Designing a nanobody against alanine--tRNA ligase from Candidatus Bathyarchaeota

Target sequence: MIQTANEAIKQNESTVTIFFGSNKKIANIVVMAGNTAVKKGVNAVEIVKKVAPIIGGGGGGKINFAQGGGPKPQNLQEAIRKAKELIKIQLEK

Starting nanobody, numbered sequentially along the chain: QVQLVESGGGSVQAGGSLRLSCAASGTTIRTLDIGWFRQAPGKEREGVAALEPSFNIMYYADSVKGRFTVSLDNAKNTVYLQMNSLKPEDTALYYCAAVEETDYESIEPKDFDYWGQGTQVTVSA

Co-folded model of the target and the binder:
């Protein structure tokens, strides 16, 4: 249950957290960013919108929380690598 | 030479908790990307959680979301995996793994260069 997992995750102000999963049919990715990470330039919805197409789908959310999913679970690791790259680019600005 | 040693495994009833440790030597652990992987009998090794300390990025598989937490103790050069609300399906050999350098890693075993020996976690119903 997405709600339970979100409630259990401690928000670290400077932390960006990626949740990922897949089954035989679909993959999903969630990006969460603490308030300090957002102030440093992290934008979770921008990341998800760029990586969700990699898994064949779409996504959305807010600057500090976004989720996406799609029917190409074989591409999940590529999407994770791209999300990491984008987070680092955002933080280095 | 980087070496990783896991500890903290054991047997616990479902609903219980364990904390795994991954102590590093030969380097400063915060300069590495660190991942926790697990392998149940007859299954492939899978990524469970990871930490990239330089950018404060954390990764969790959905299967452990909300139950497992990764953390770092710089003074002890150690990464922890706190495992709460354990289920029988969490039974596996748990490995700590690490890699220097950074732009290409994901949560796949092939992306990690250094591996511990593994520590067994057994969760009974």
């Amino acid at each position: 249950m997405i709600q339970t997992a979100n409630e259990a995750i401690k928000q670290n102000e400077s932390t960006v957290t990626i949740f990922f999963g897949s089954n035989k049919k679909i993959a999903n990715i969630v990006v969460m960013a603490g308030n300090t990470a957002v102030k440093k330039g992290v934008n979770a919805v921008e990341i998800v919108k760029k990586v969700a197409p990699i898994i064949g789908g779409g996504g959305g959310g807010k600057i500090n929380f976004a989720q996406g999913g799609g029917p190409k679970p074989q591409n999940l690791q590529e999407a994770i690598r791209k999300a990491k790259e984008l987070i680092k680019i955002q933080l280095e600005k | 030479q980087v070496q990783l040693v896991e500890s903290g495994g054991g047997s616990v009833q479902a609903g219980g908790s364990l904390r795994l440790s991954c102590a590093a030597s030969g380097t400063t652990i915060r300069t590495l990307d660190i991942g926790w992987f697990r392998q149940a009998p007859g299954k492939e090794r899978e990524g469970v959680a990871a930490l990239e300390p330089s950018f404060n990025i954390m990764y969790y598989a959905d299967s452990v979301k909300g139950r497992f937490t990764v953390s770092l103790d710089n003074a002890k050069n150690t990464v922890y995996l706190q495992m709460n609300s354990l289920k029988p399906e969490d039974t596996a050999l748990y490995y700590c793994a690490a890699v220097e350098e950074t732009d290409y890693e994901s949560i796949e075993p092939k992306d990690f260069d250094y591996w511990g020996q593994g520590t067994q976690v057994t969760v009974s119903a």

All structures and effects on binding here are computed, and none has been tested experimentally.

1. Y59R is set against the starting design, the first incumbent, and its predicted binding is far inferior. Binder Y59, in CDR2, rests against the target's helical I80 and strand residue I18. With arginine, no reliable complex emerges, probably because a charge suits this hydrophobic patch poorly.

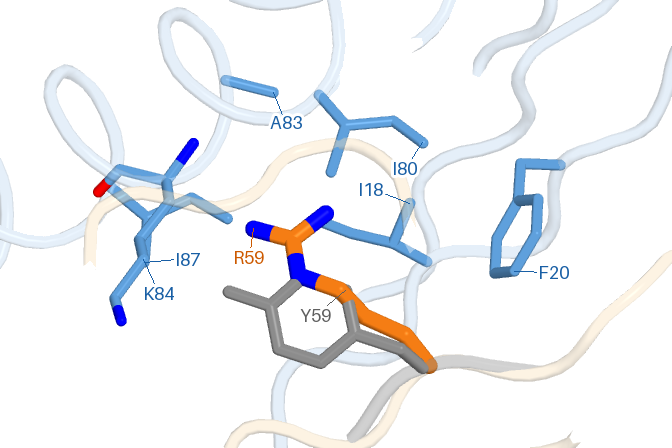
Y59R laid onto the incumbent's pose near target I18 and I80, with the old side chain gray, the new one orange and target residues blue. The close-ups each come from a single predicted structure, whose polar contacts are dashed; only those that persist from model to model count as bonds in the text.

2. For E52W, predicted affinity is lower than the incumbent's. The CDR2 glutamate lies against target K84 and forms salt bridges with K84 and K88. Tryptophan cannot pair with these lysines, and the nanobody adopts a different pose in which W52 meets target F20.

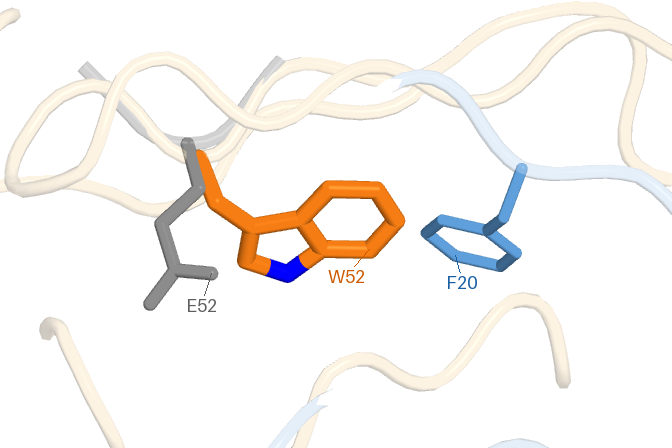
E52W beside target F20, with the old binder laid onto the new pose.

3. The binder bearing E52R is expected to stick far worse than the incumbent. No dependable pose is found. Arginine replaces the partner of target K84 and K88 with a like charge, so repulsion is a plausible cause.

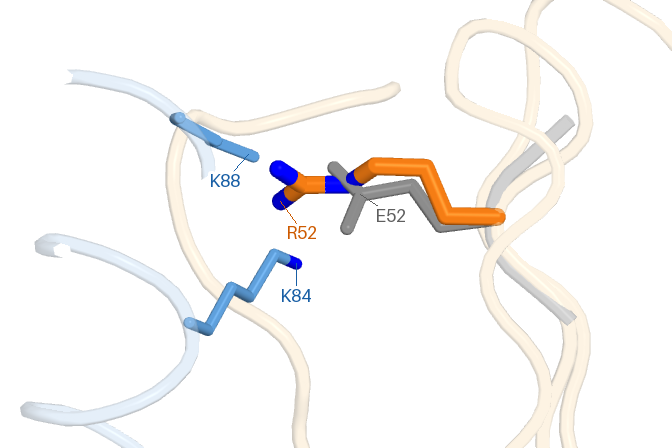
E52R laid onto the incumbent's pose near target K84 and K88.

4. E52D is predicted to bind more strongly and becomes the incumbent. Aspartate keeps the salt bridges to target K84 and K88, while binder I107 in CDR3 gains contact with target I80. Position 52 appears to need an acid, and the shorter one may let the surfaces settle closer.

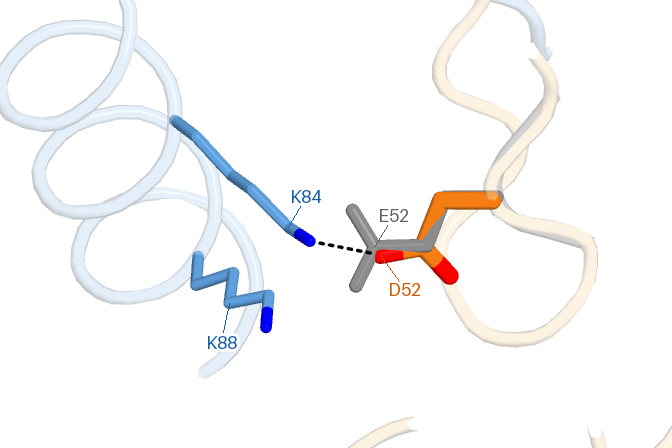
E52D with target K84 and K88.

5. Set against the incumbent, I57F shows far inferior predicted binding. The CDR2 isoleucine nestles against I87 on the target helix, whereas the variant cannot be placed with confidence. Both residues are hydrophobic, so the ring's size or shape is the likely problem.

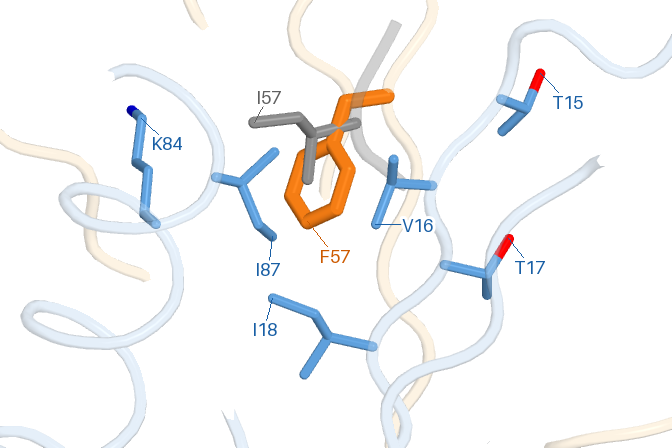
I57F laid onto the incumbent's pose near target I18, K84 and I87.

6. Modeled affinity for M58Q is far lower. Binder M58 in CDR2 touches target T15, and its backbone hydrogen-bonds to V16 and I18, pairing like an added β-strand. Glutamine yields no trustworthy complex. It could make the same backbone bonds, which suggests that its polar side chain is at fault.

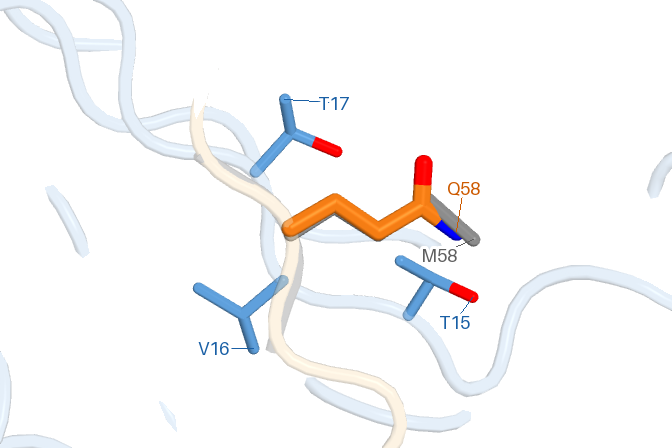
M58Q laid onto the incumbent's pose near target T15, V16 and T17.

7. The E108P binder is predicted to hold the target less well than the incumbent. The CDR3 glutamate leans on target Q77, which proline only grazes, and neighboring binder I107 loses its backbone hydrogen bond to Q77. Proline's rigid ring and missing amide hydrogen could both disturb this part of the loop.

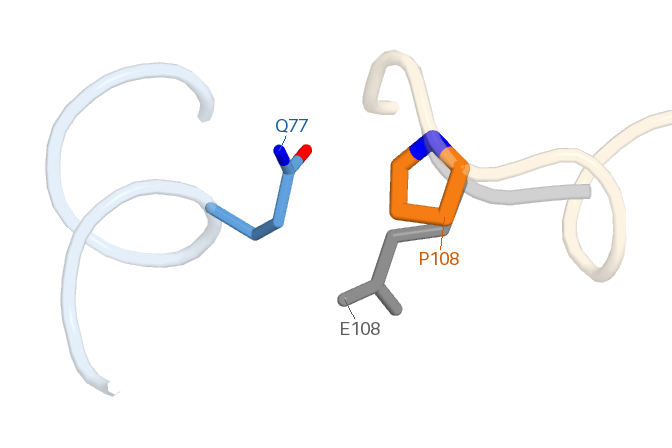
E108P with target Q77.

8. M58V is expected to bind more strongly and joins E52D in the incumbent. Valine preserves the backbone bonds to target V16 and I18 and reaches T17 as well as T15. Unlike glutamine, it is nonpolar, and its β-branched shape favors extended backbones, which plausibly steadies the strand pairing.

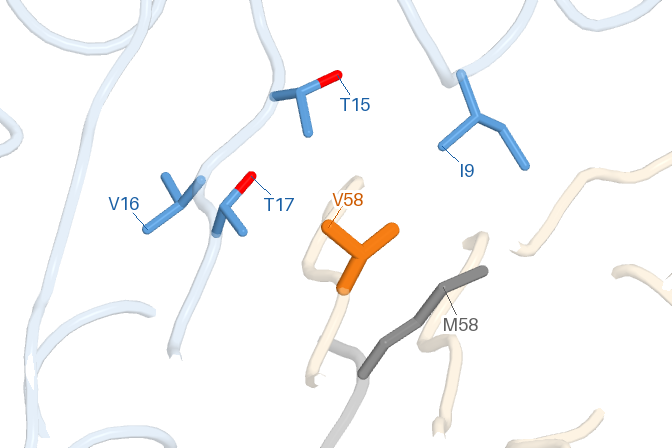
M58V with target T15, V16 and T17.

9. Compared with the incumbent, N56G has inferior predicted binding. Both asparagine and glycine at this CDR2 position make a backbone hydrogen bond to target V16, so the contacts do not explain the drop. Glycine may leave the loop too flexible.

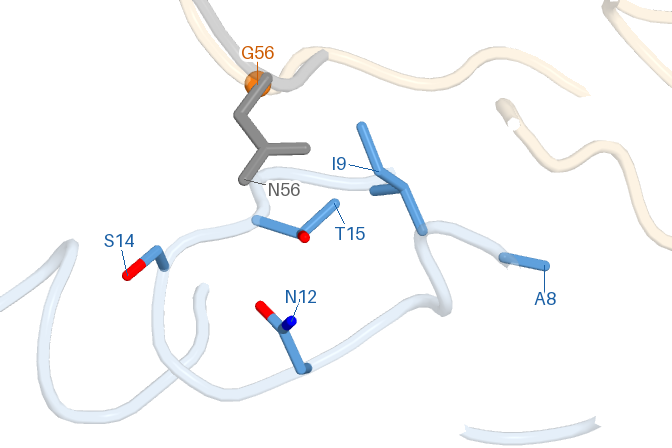
N56G near target N12, S14 and T15.

10. Y59D gives far lower predicted affinity. In the incumbent, the tyrosine touches target I18, I80 and K84, but with aspartate no convincing pose remains. Since either charge fares badly here, even an acid near K84, the site seems to need the ring's broad nonpolar surface.

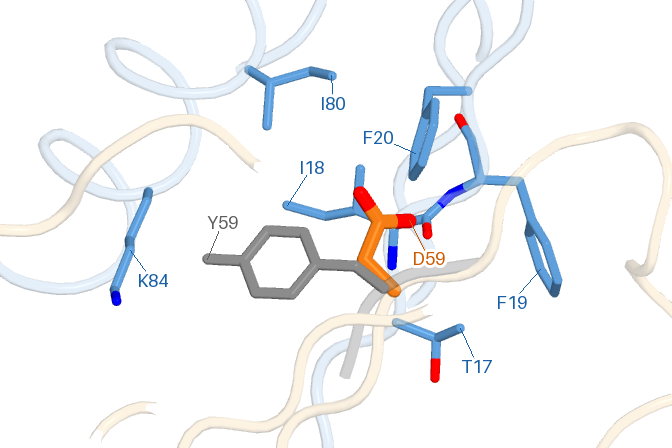
Y59D laid onto the incumbent's pose near target I18, I80 and K84.

11. The binder carrying D33N is modeled to stick about as well as the incumbent, which stays. The CDR1 salt bridge to target K84 gives way to a marginal contact, and binder Y59 also loses touch with K84. This bridge looks dispensable, perhaps because other binder acids serve the same lysine.

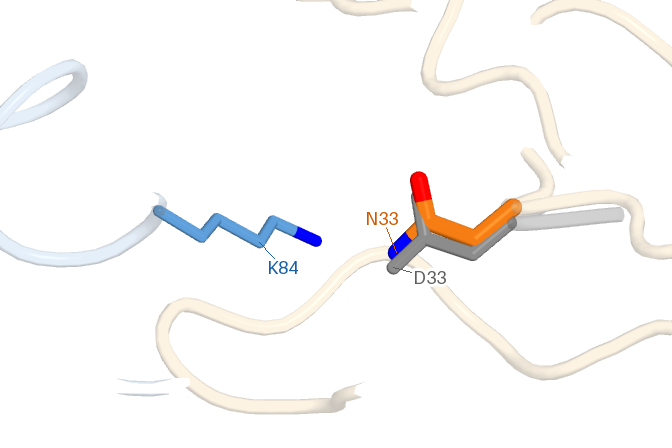
D33N with target K84.

12. T102Q is predicted to bind about as strongly and is not carried forward. Binder T102 in CDR3 makes a backbone hydrogen bond to target K88, while glutamine only brushes K84 and K88. That bond apparently contributes little.

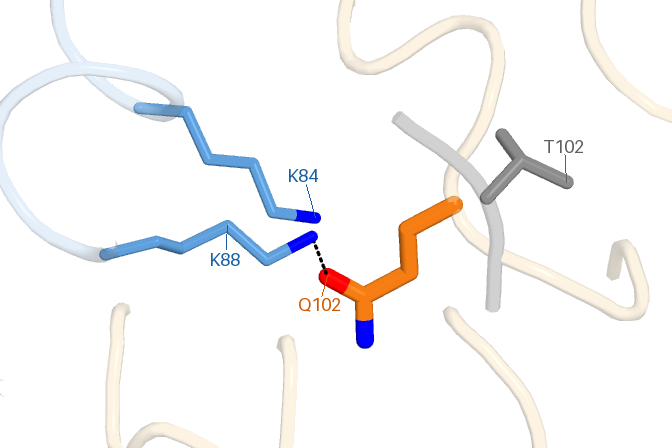
T102Q with target K84 and K88.

13. Against the incumbent, the computed binding of L51K is far inferior. The CDR2 leucine has no consistent target contact, so contacts cannot explain why the variant lacks a credible pose. Leucine may support the nanobody's own fold beneath the loop, where a charge would be disruptive.

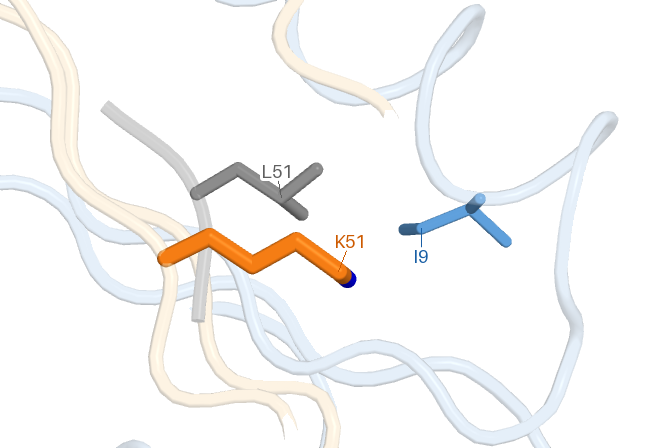
L51K near target I9.

14. Predicted affinity for D111E is similar, and the incumbent is retained. Either acid at this CDR3 position forms a salt bridge with target R81. Unlike position 52, this site seems indifferent to the extra methylene.

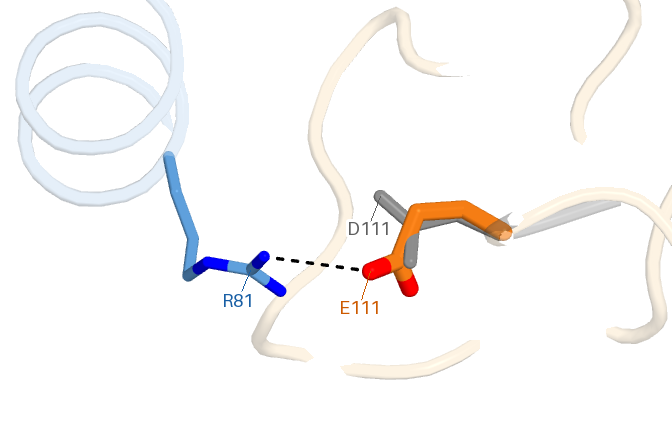
D111E with target R81.

15. The N56L binder is expected to grip the target far worse than the incumbent. The backbone bond to target V16 survives, but binder F55 loses contact with target E92, and binder T102 loses its bond to K88. Taken with the glycine result, this suggests that asparagine's small polar side chain helps shape the loop.

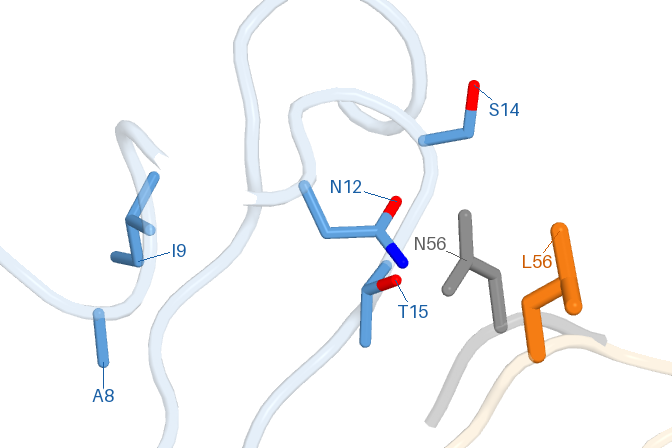
N56L near target N12, S14 and T15.

16. F55L is predicted to bind more strongly and becomes the incumbent. The CDR2 phenylalanine lies against target K88, L91 and E92, whereas leucine sits against K84 and K88. Binder I57 gains contacts with target I18 and K84, binder T102 switches its backbone bond from K88 to K84, and binder Y59 loses contact with K84. The smaller side chain may let CDR2 seat more snugly between strand and helix.

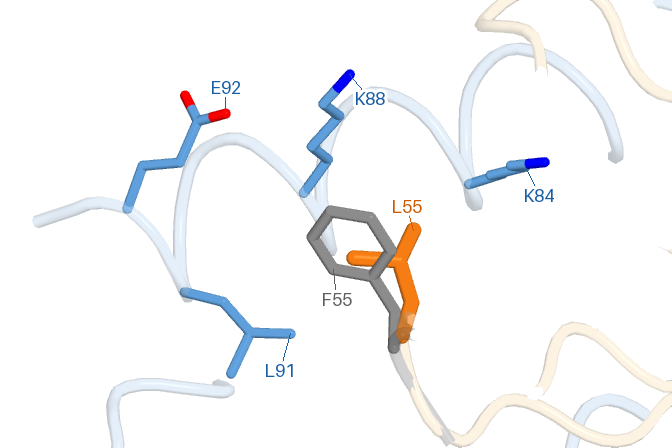
F55L with target K84, K88, L91 and E92.

The best design overall is E52D/F55L/M58V, which has a confidently modeled interface and is predicted to bind far better than the starting nanobody.

Final sequence: QVQLVESGGGSVQAGGSLRLSCAASGTTIRTLDIGWFRQAPGKEREGVAALDPSLNIVYYADSVKGRFTVSLDNAKNTVYLQMNSLKPEDTALYYCAAVEETDYESIEPKDFDYWGQGTQVTVSA

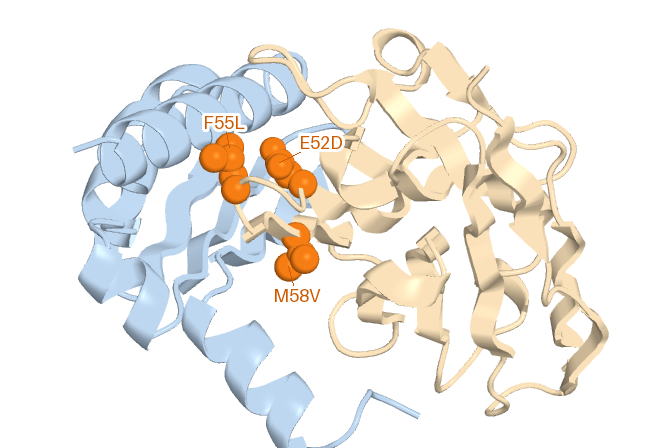
The final complex, with the target pale blue, the binder pale orange and the E52D/F55L/M58V side chains as orange spheres.

The predictions favor a binder that pairs with the target's exposed strand while covering the adjacent helix. Binder N56, V58, Y60 and D62 make backbone hydrogen bonds along target V16, I18 and F20. Valine is the preferred residue tried at 58, and asparagine at 56. Framework residues Y60, A61, D62 and K65 cover target T17 through G21, although their side-chain preferences are untested.

Between strand and helix, target I18, F20, I80 and I87 call for well-fitting hydrophobic partners, supplied by binder I57, Y59 and I107. Along the helix, leucine is favored over phenylalanine at binder position 55. Target K84 and K88 attract acids: in the final model, binder D33, D52 and E105 pair with K84, and D103 with K88. Position 52 does best with aspartate, while 33, 102 and 111 tolerate the polar substitutions tried.

The predictions argue against arginine or tryptophan at binder position 52, either charge at 59, phenylalanine at 57, glutamine at 58, glycine or leucine at 56, and proline at 108. They also favor keeping L51 nonpolar, even though it makes no steady contact with the target.